The target was a protein of the DUF1990 family, with this sequence: MSEPSLLGPSGVQRRLAALPHKSLNFDPASLEHASTAAGWTITDLCQPLPPEPCGAPIEHGSWRIARRLMRGYEFADPSIVRAYYDPETPLQGRNILLKLQALGVAYIYVGVRVGEVYEEVRELEGDRTCVWGWNYRTLEGHVEMGQMDWEVWKWLSDGRVEFRVHAVARVAHIRNPVVRLGFYLLREHERQVFLDSTKRRMLTFTQLALSSEHTHESIRDAAARLTVRPGRRQDPAHESVARSAGRG

Its binding site was a largely hydrophobic surface formed by a helix, a strand region and the surrounding loops.

The starting design was a 63-residue minibinder with two helices joined by a loop: NILTPTQKKIKFYRKVIKFLEKSIKLLKEDKEGDGKTNAFFIDLFEYLLEESRKKLKFLEDNQ

Predicted structure:
């Protein structure tokens, strides 16, 4: 096991239980003025999913399938980022402990809190989109500060469906400019690995869920094939050890 | 020009190890920075360095 002794005896459960007492490590109002000039990394990612007929999202289509997958954090490859949380808590305001695999060799635990869960229609020039999404923000002790929004869009005029990520983040302050730049470049490498994986997972799982040949074994097989950094043991679940301790 | 997946990983970890070694040294020499922040990154980078060295050795031994 690559986890250091820093976790102590109760590890994941203790860290998860501490999250409600932590504050955000940045002021969310600052996101209104975040820019690359001010040291923020702004990410926009779009992964097309199988389209639907024009109009509102259909019951057995990509948009609703993607929403279900996103609610479960299934866009994230657990070999890169594994989420631990109490599934009995509402998504709105939920505390999530993330186990990050760093550089393919090590694990770091950080906390986030869900800020908003939203469903809305946005008017864009010439069309409307039906959007469902949620975001999380970083807590005290996180190596970065910022917000990530996970969204599924449907363009109502032509039926396109898209998985989208919008993130605004910066690394914690490192005074030495050589270390700061080097860490930023390593973080960008890890971020690209993660983002590429989320695209493949959302597309593949949505396609499988639309197939009449879909089975639980097929999804599990796909998850195994898509695993970027297989460890000695793989846990496909993002749900928390706290649930298994009978809290729910 | 054409590297195998294993050769690409070896090249990657060699670069990461060089960066971590340099960064740890610079952080330890920095007397004017925030001590708590530097200590946090020294701990993190030393952990990553140890694990990266193990991985590189494994990859080189199985090349």

All structures and binding outcomes described here were computed, and none was measured. Each variant was built on the best design so far, called the reference, and every replacement was in the binder.

The first variant combined Leu26→Tyr and Ser52→Phe. Leu26, in helix 1, rested on target Asn176 and Val179, while Ser52, in helix 2, grazed target Leu103 and Val105. Once both replacements were made, the binder was predicted to grip far more loosely than the reference. No reliable bound structure emerged, and either ring may have been too bulky.

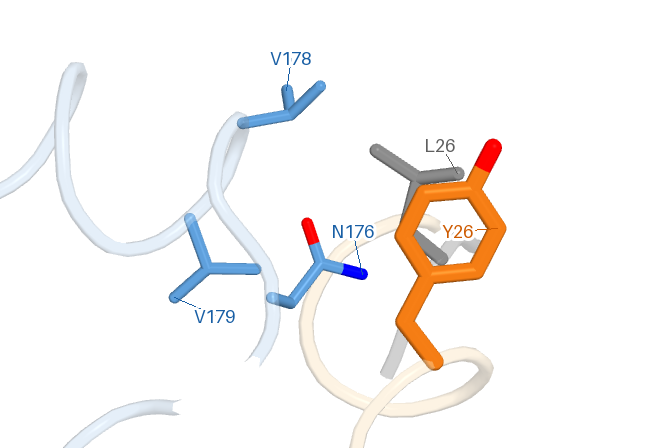
Binder Leu26→Tyr, with the old side chain gray, the new one orange, and target Asn176, Val178 and Val179 blue. Each close-up shows one of several predicted models, with close polar atoms joined by dashes; some don't hold up in repeat predictions, and the text doesn't count them.

Next came Glu32→Tyr and Glu51→Met. Glu32, in the loop, formed a salt bridge with target Arg175, and Glu51, in helix 2, lay against target Val105. Carrying these, the binder formed a modelled interaction that roughly matched the reference's, and neither was kept. Tyr32 found no steady partner, while Met51 touched target Val105 and Ala106. Added packing may have offset the lost salt bridge, or neither mattered much.

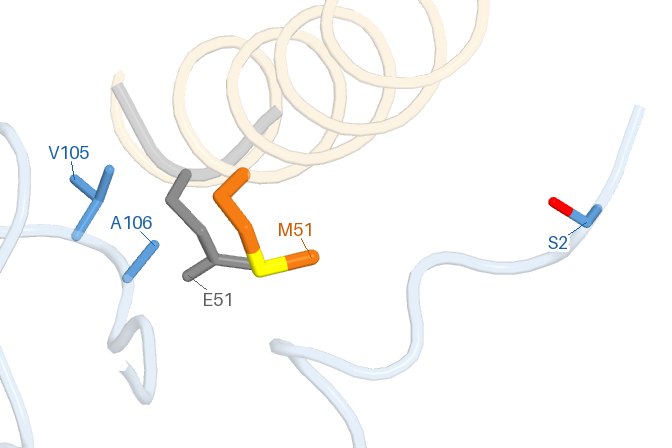
Binder Glu51→Met near target Val105 and Ala106.

Asp30→Ile and Leu44→Lys altered the loop's other salt bridge to target Arg175 and a helix 2 contact with target Ile108. The pair was predicted to hurt binding badly. The binder could not be placed with confidence, perhaps because it had lost a charge pair and put a charge against a hydrophobic surface.

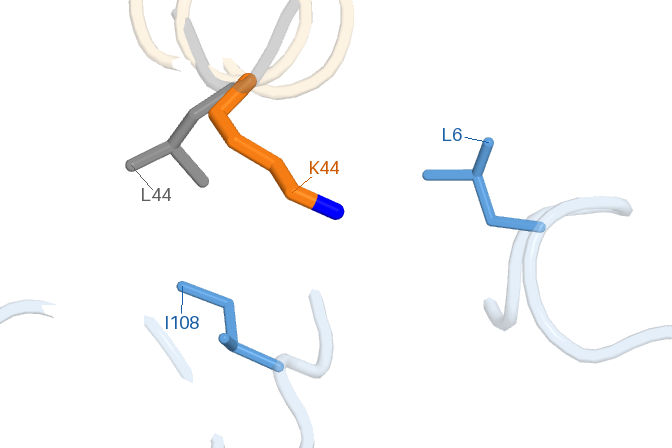
Binder Leu44→Lys, overlaid on the reference pose, with target Leu6 and Ile108.

Val16→Phe and Ser23→Met both lay in helix 1, where Val16 brushed target Leu103 and Leu186 and Ser23 met target Val179. The variant was flagged for a large predicted loss of affinity. Its placement was uncertain, but both side chains had grown, making crowding a plausible cause.

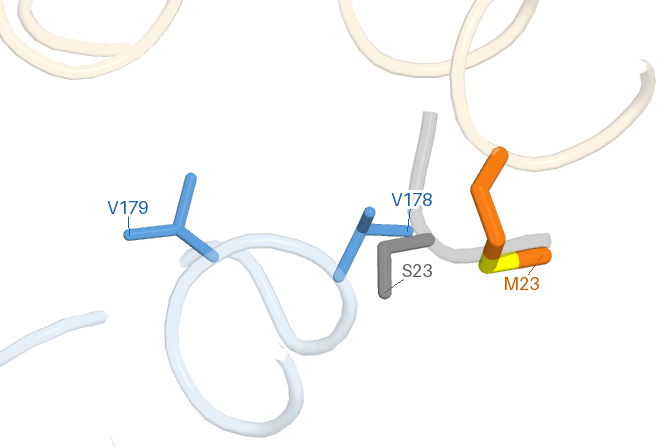
Binder Ser23→Met beside target Val178 and Val179.

Phe19→Leu was paired with Leu44→Trp. Phe19, in helix 1, covered target Gly182, Phe183 and Leu186, and Leu44 touched target Ile108. The computed consequence for complex formation was a loss. No dependable pose was found. Leucine may have covered the target helix less fully than a ring, or tryptophan may not have fitted.

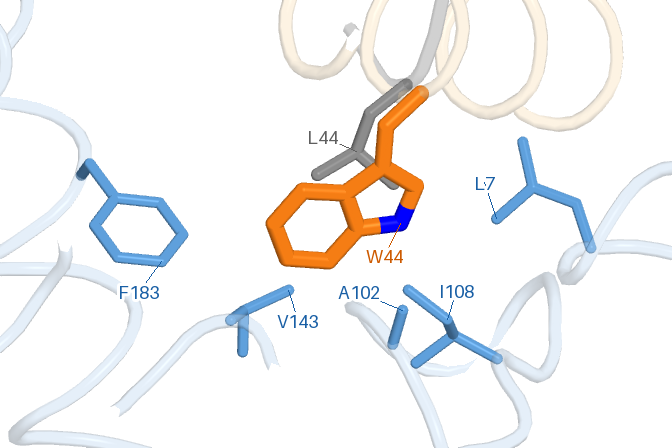
Binder Leu44→Trp with target Ile108, Val143 and Phe183.

Tyr13→His came with Ser23→Leu. Tyr13, in helix 1, hydrogen-bonded to the backbone of target Leu103 and leaned on target Val105, while Ser23 sat against target Val179. Against the target, this form was predicted to perform worse than the reference. Its contacts could not be assigned. Histidine might have fallen short of the backbone, or leucine might have crowded the target helix.

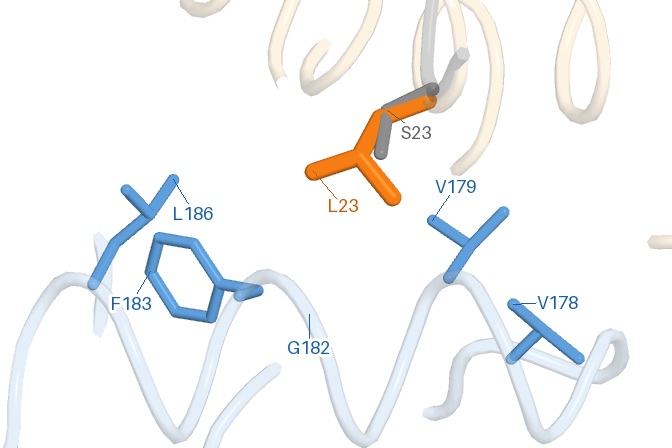
Binder Ser23→Leu with target Val179, Gly182 and Phe183.

Ser23→Ala was combined with Lys55→Arg. The serine touched target Val179, and the lysine, late in helix 2, touched target Val105. With these replacements made, the binder was expected to grip more tightly, and it became the reference. Ala23 kept its contact, probably suiting the valine as a small nonpolar neighbour. Arg55 kept its own and added a hydrogen bond to the backbone of target Gly104, despite lying near the positive target Arg232. Either replacement could have supplied the gain.

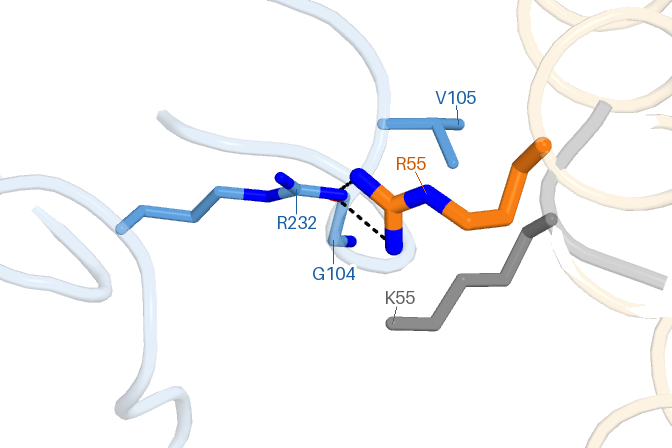
Binder Lys55→Arg with target Gly104, Val105 and Arg232.

Tyr13→Phe and Asp30→Asn changed the residues bonded to the target's Leu103 backbone and Arg175 side chain, respectively. Carrying both, the binder formed a weaker predicted interaction than the reference. Phe13 still lay on target Val105 but lacked the hydroxyl for the hydrogen bond, and Asn30 held no steady contact. Losing either polar link could have explained the decline.

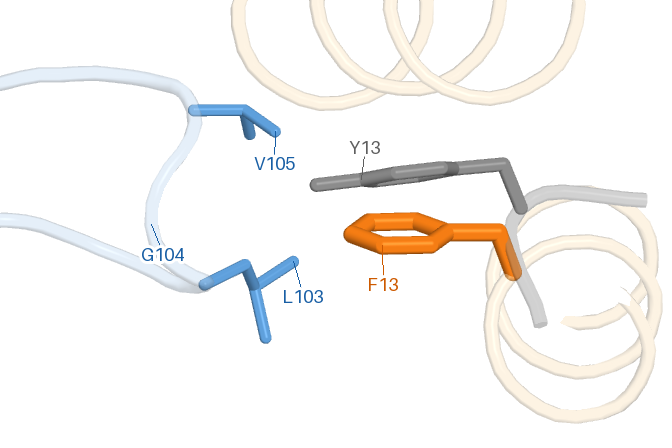
Binder Tyr13→Phe with target Leu103, Gly104 and Val105.

Ala23→Val and Leu48→Phe followed, with Ala23 facing target Val179 and Leu48, in helix 2, facing target Leu103. Together they hurt predicted binding severely. No trustworthy complex was obtained. Both positions stayed hydrophobic, so size or shape was the likelier problem.

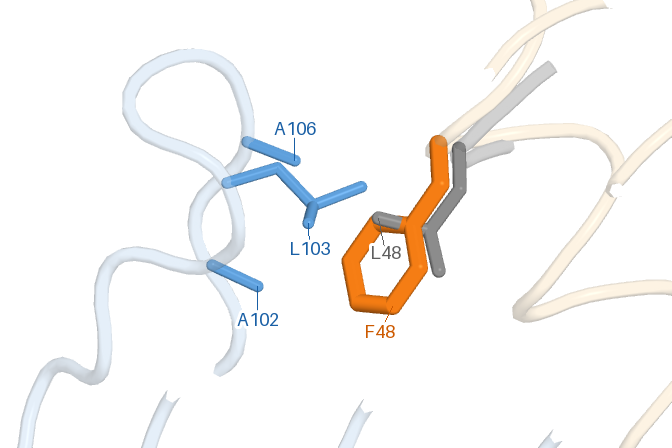
Binder Leu48→Phe with target Ala102, Leu103 and Ala106.

Leu26→Tyr was then tried with Tyr47→Asn. In this reference, Leu26 touched target Asn176, Val178 and Val179. Tyr47, in helix 2, rested on target Leu7 and Ala106 and hydrogen-bonded to the backbone of target Tyr107. The prediction flagged a steep drop in affinity. The pose was unresolved. Asparagine probably could not span the tyrosine's contacts, though Tyr26 had now appeared in two large losses.

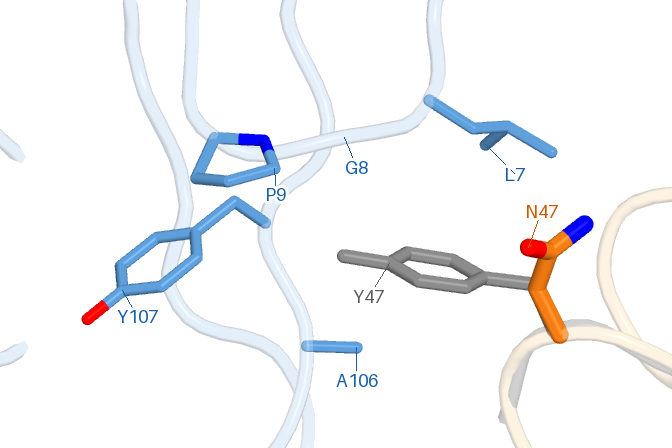
Binder Tyr47→Asn, overlaid on the reference pose, with target Leu7, Ala106 and Tyr107.

Phe12→Met and Phe19→Lys replaced two rings in helix 1. Phe12 only skimmed target Leu103, whereas Phe19 lay across target Val179, Gly182 and Leu186. For complex formation, the modelled result was a large loss. There was no convincing pose to inspect, but burying a charge at position 19 seemed the likelier cause.

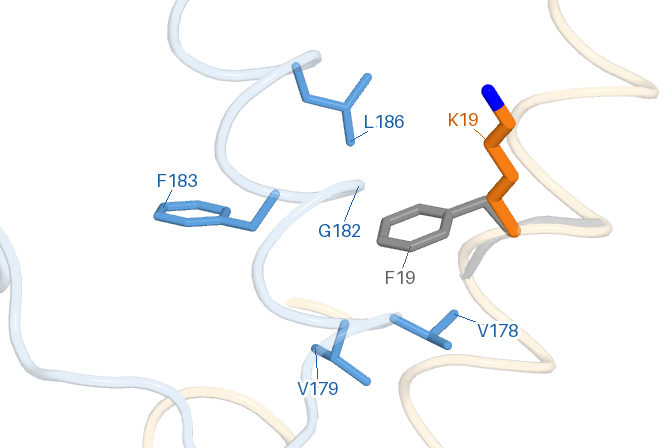
Binder Phe19→Lys, overlaid on the reference pose, with target Val179, Gly182 and Leu186.

Phe41→Tyr and Ser52→Thr both lay in helix 2. Phe41 nestled against target Ile174 and Phe183, and Ser52 scarcely reached target Val105. This form was predicted to perform far better against the target and became the reference. Tyr41 kept the ring contacts, touched target Ala172 and hydrogen-bonded to its backbone, while Thr52 remained marginal. That pointed to the new hydroxyl, although no variant isolated it.

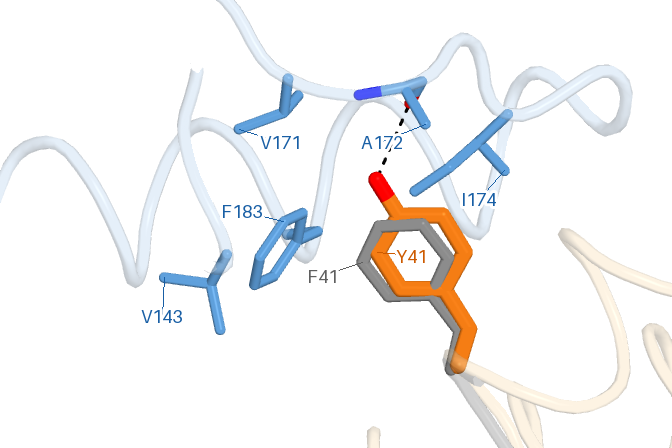
Binder Phe41→Tyr with target Ala172, Ile174 and Phe183.

Lys9→Glu, in helix 1, and Asp43→Glu, in helix 2, changed residues with no lasting target contact. Once they were made, the binder was predicted to hold the target more tightly, and both were carried into the reference. Glu9 formed a salt bridge with target Arg232, and Glu43 reached target Leu7. Complementary charge and a longer side chain may each have helped.

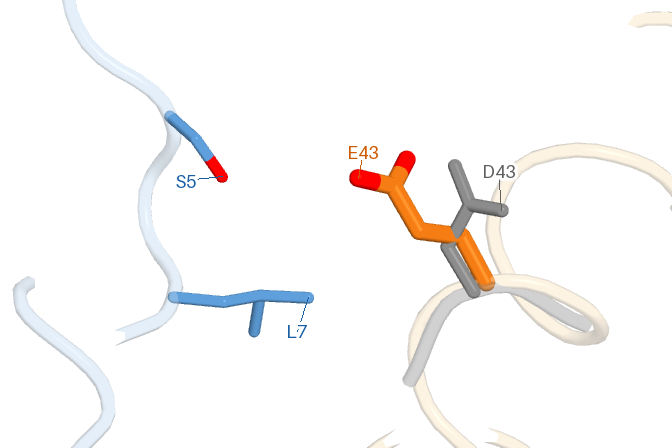
Binder Asp43→Glu near target Ser5 and Leu7.

Tyr13→Ala was paired with Glu51→Lys. Tyr13 engaged target Val105 and the Leu103 backbone, and Glu51 touched target Val105 and Ala106. With this pair, the binder's computed interaction was weaker than the reference's. Ala13 lost steady contact, and Lys51 retained only target Ala106. Binder Phe12 shifted from target Leu103 and His189 to Gly104, Val105 and Leu186, and binder Phe40 left target Leu6. Removing the tyrosine plausibly unsettled the interface, though the charge reversal could have contributed.

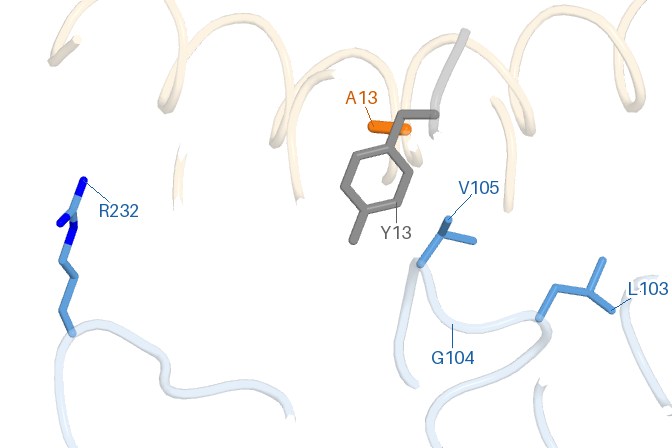
Binder Tyr13→Ala with target Leu103, Gly104, Val105 and Arg232.

Glu9→Lys and Leu26→Asn altered the partner of target Arg232 and the leucine lying on target Asn176, Val178 and Val179. They were predicted to hurt binding greatly. The salt bridge vanished, binder Asn26 and Lys22 both lost target Val178, and binder Phe12 lost target Leu103 and His189. Undoing the charge match and thinning the hydrophobic packing probably both played a part.

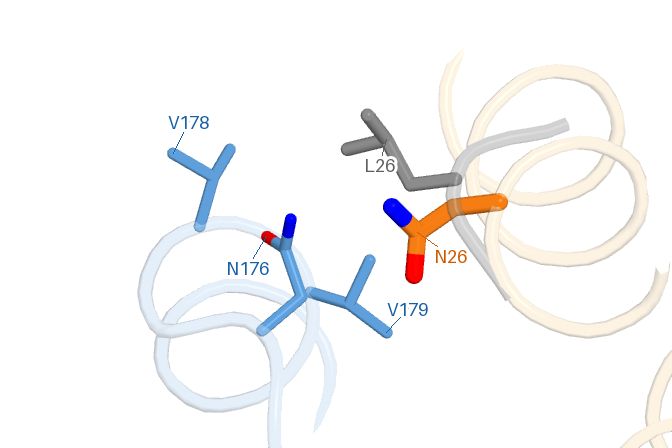
Binder Leu26→Asn with target Asn176, Val178 and Val179.

The best design carried Lys9→Glu, Ser23→Ala, Phe41→Tyr, Asp43→Glu, Ser52→Thr and Lys55→Arg, and was predicted to bind far better than the start. Its sequence was: NILTPTQKEIKFYRKVIKFLEKAIKLLKEDKEGDGKTNAFYIELFEYLLEETRKRLKFLEDNQ

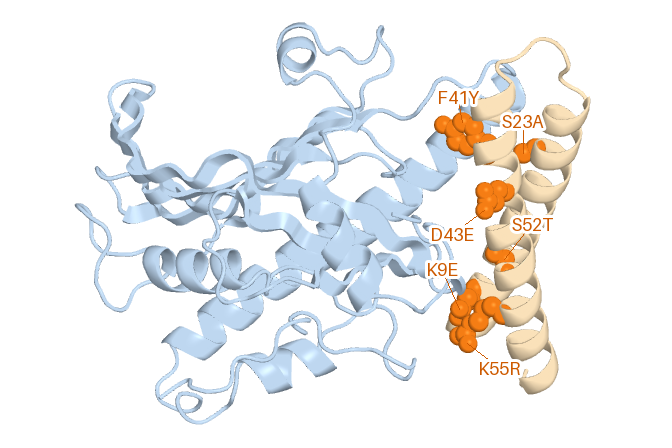
The final complex, with the target pale blue, the binder pale orange, and side chains that differ from the start as orange spheres.

Because replacements came in pairs, preferences at single positions remained inferences. The predictions favored a closely fitted hydrophobic centre, with binder Phe19, a small Ala23 and Leu26 around target Val179, and binder Leu48 on target Leu103. Around it they favored tyrosines at binder positions 13, 41 and 47, each packing its ring while hydrogen-bonding to the target backbone. At the edges, they favored acidic residues at binder positions 9 and 30, opposite target Arg232 and Arg175, with possible help from the longer binder side chains Glu43 and Arg55. They disfavored variants that added substantial bulk at binder positions 16, 23, 26, 44, 48 or 52, put lysine or asparagine into hydrophobic contacts, or removed the tyrosines' hydrogen bonds.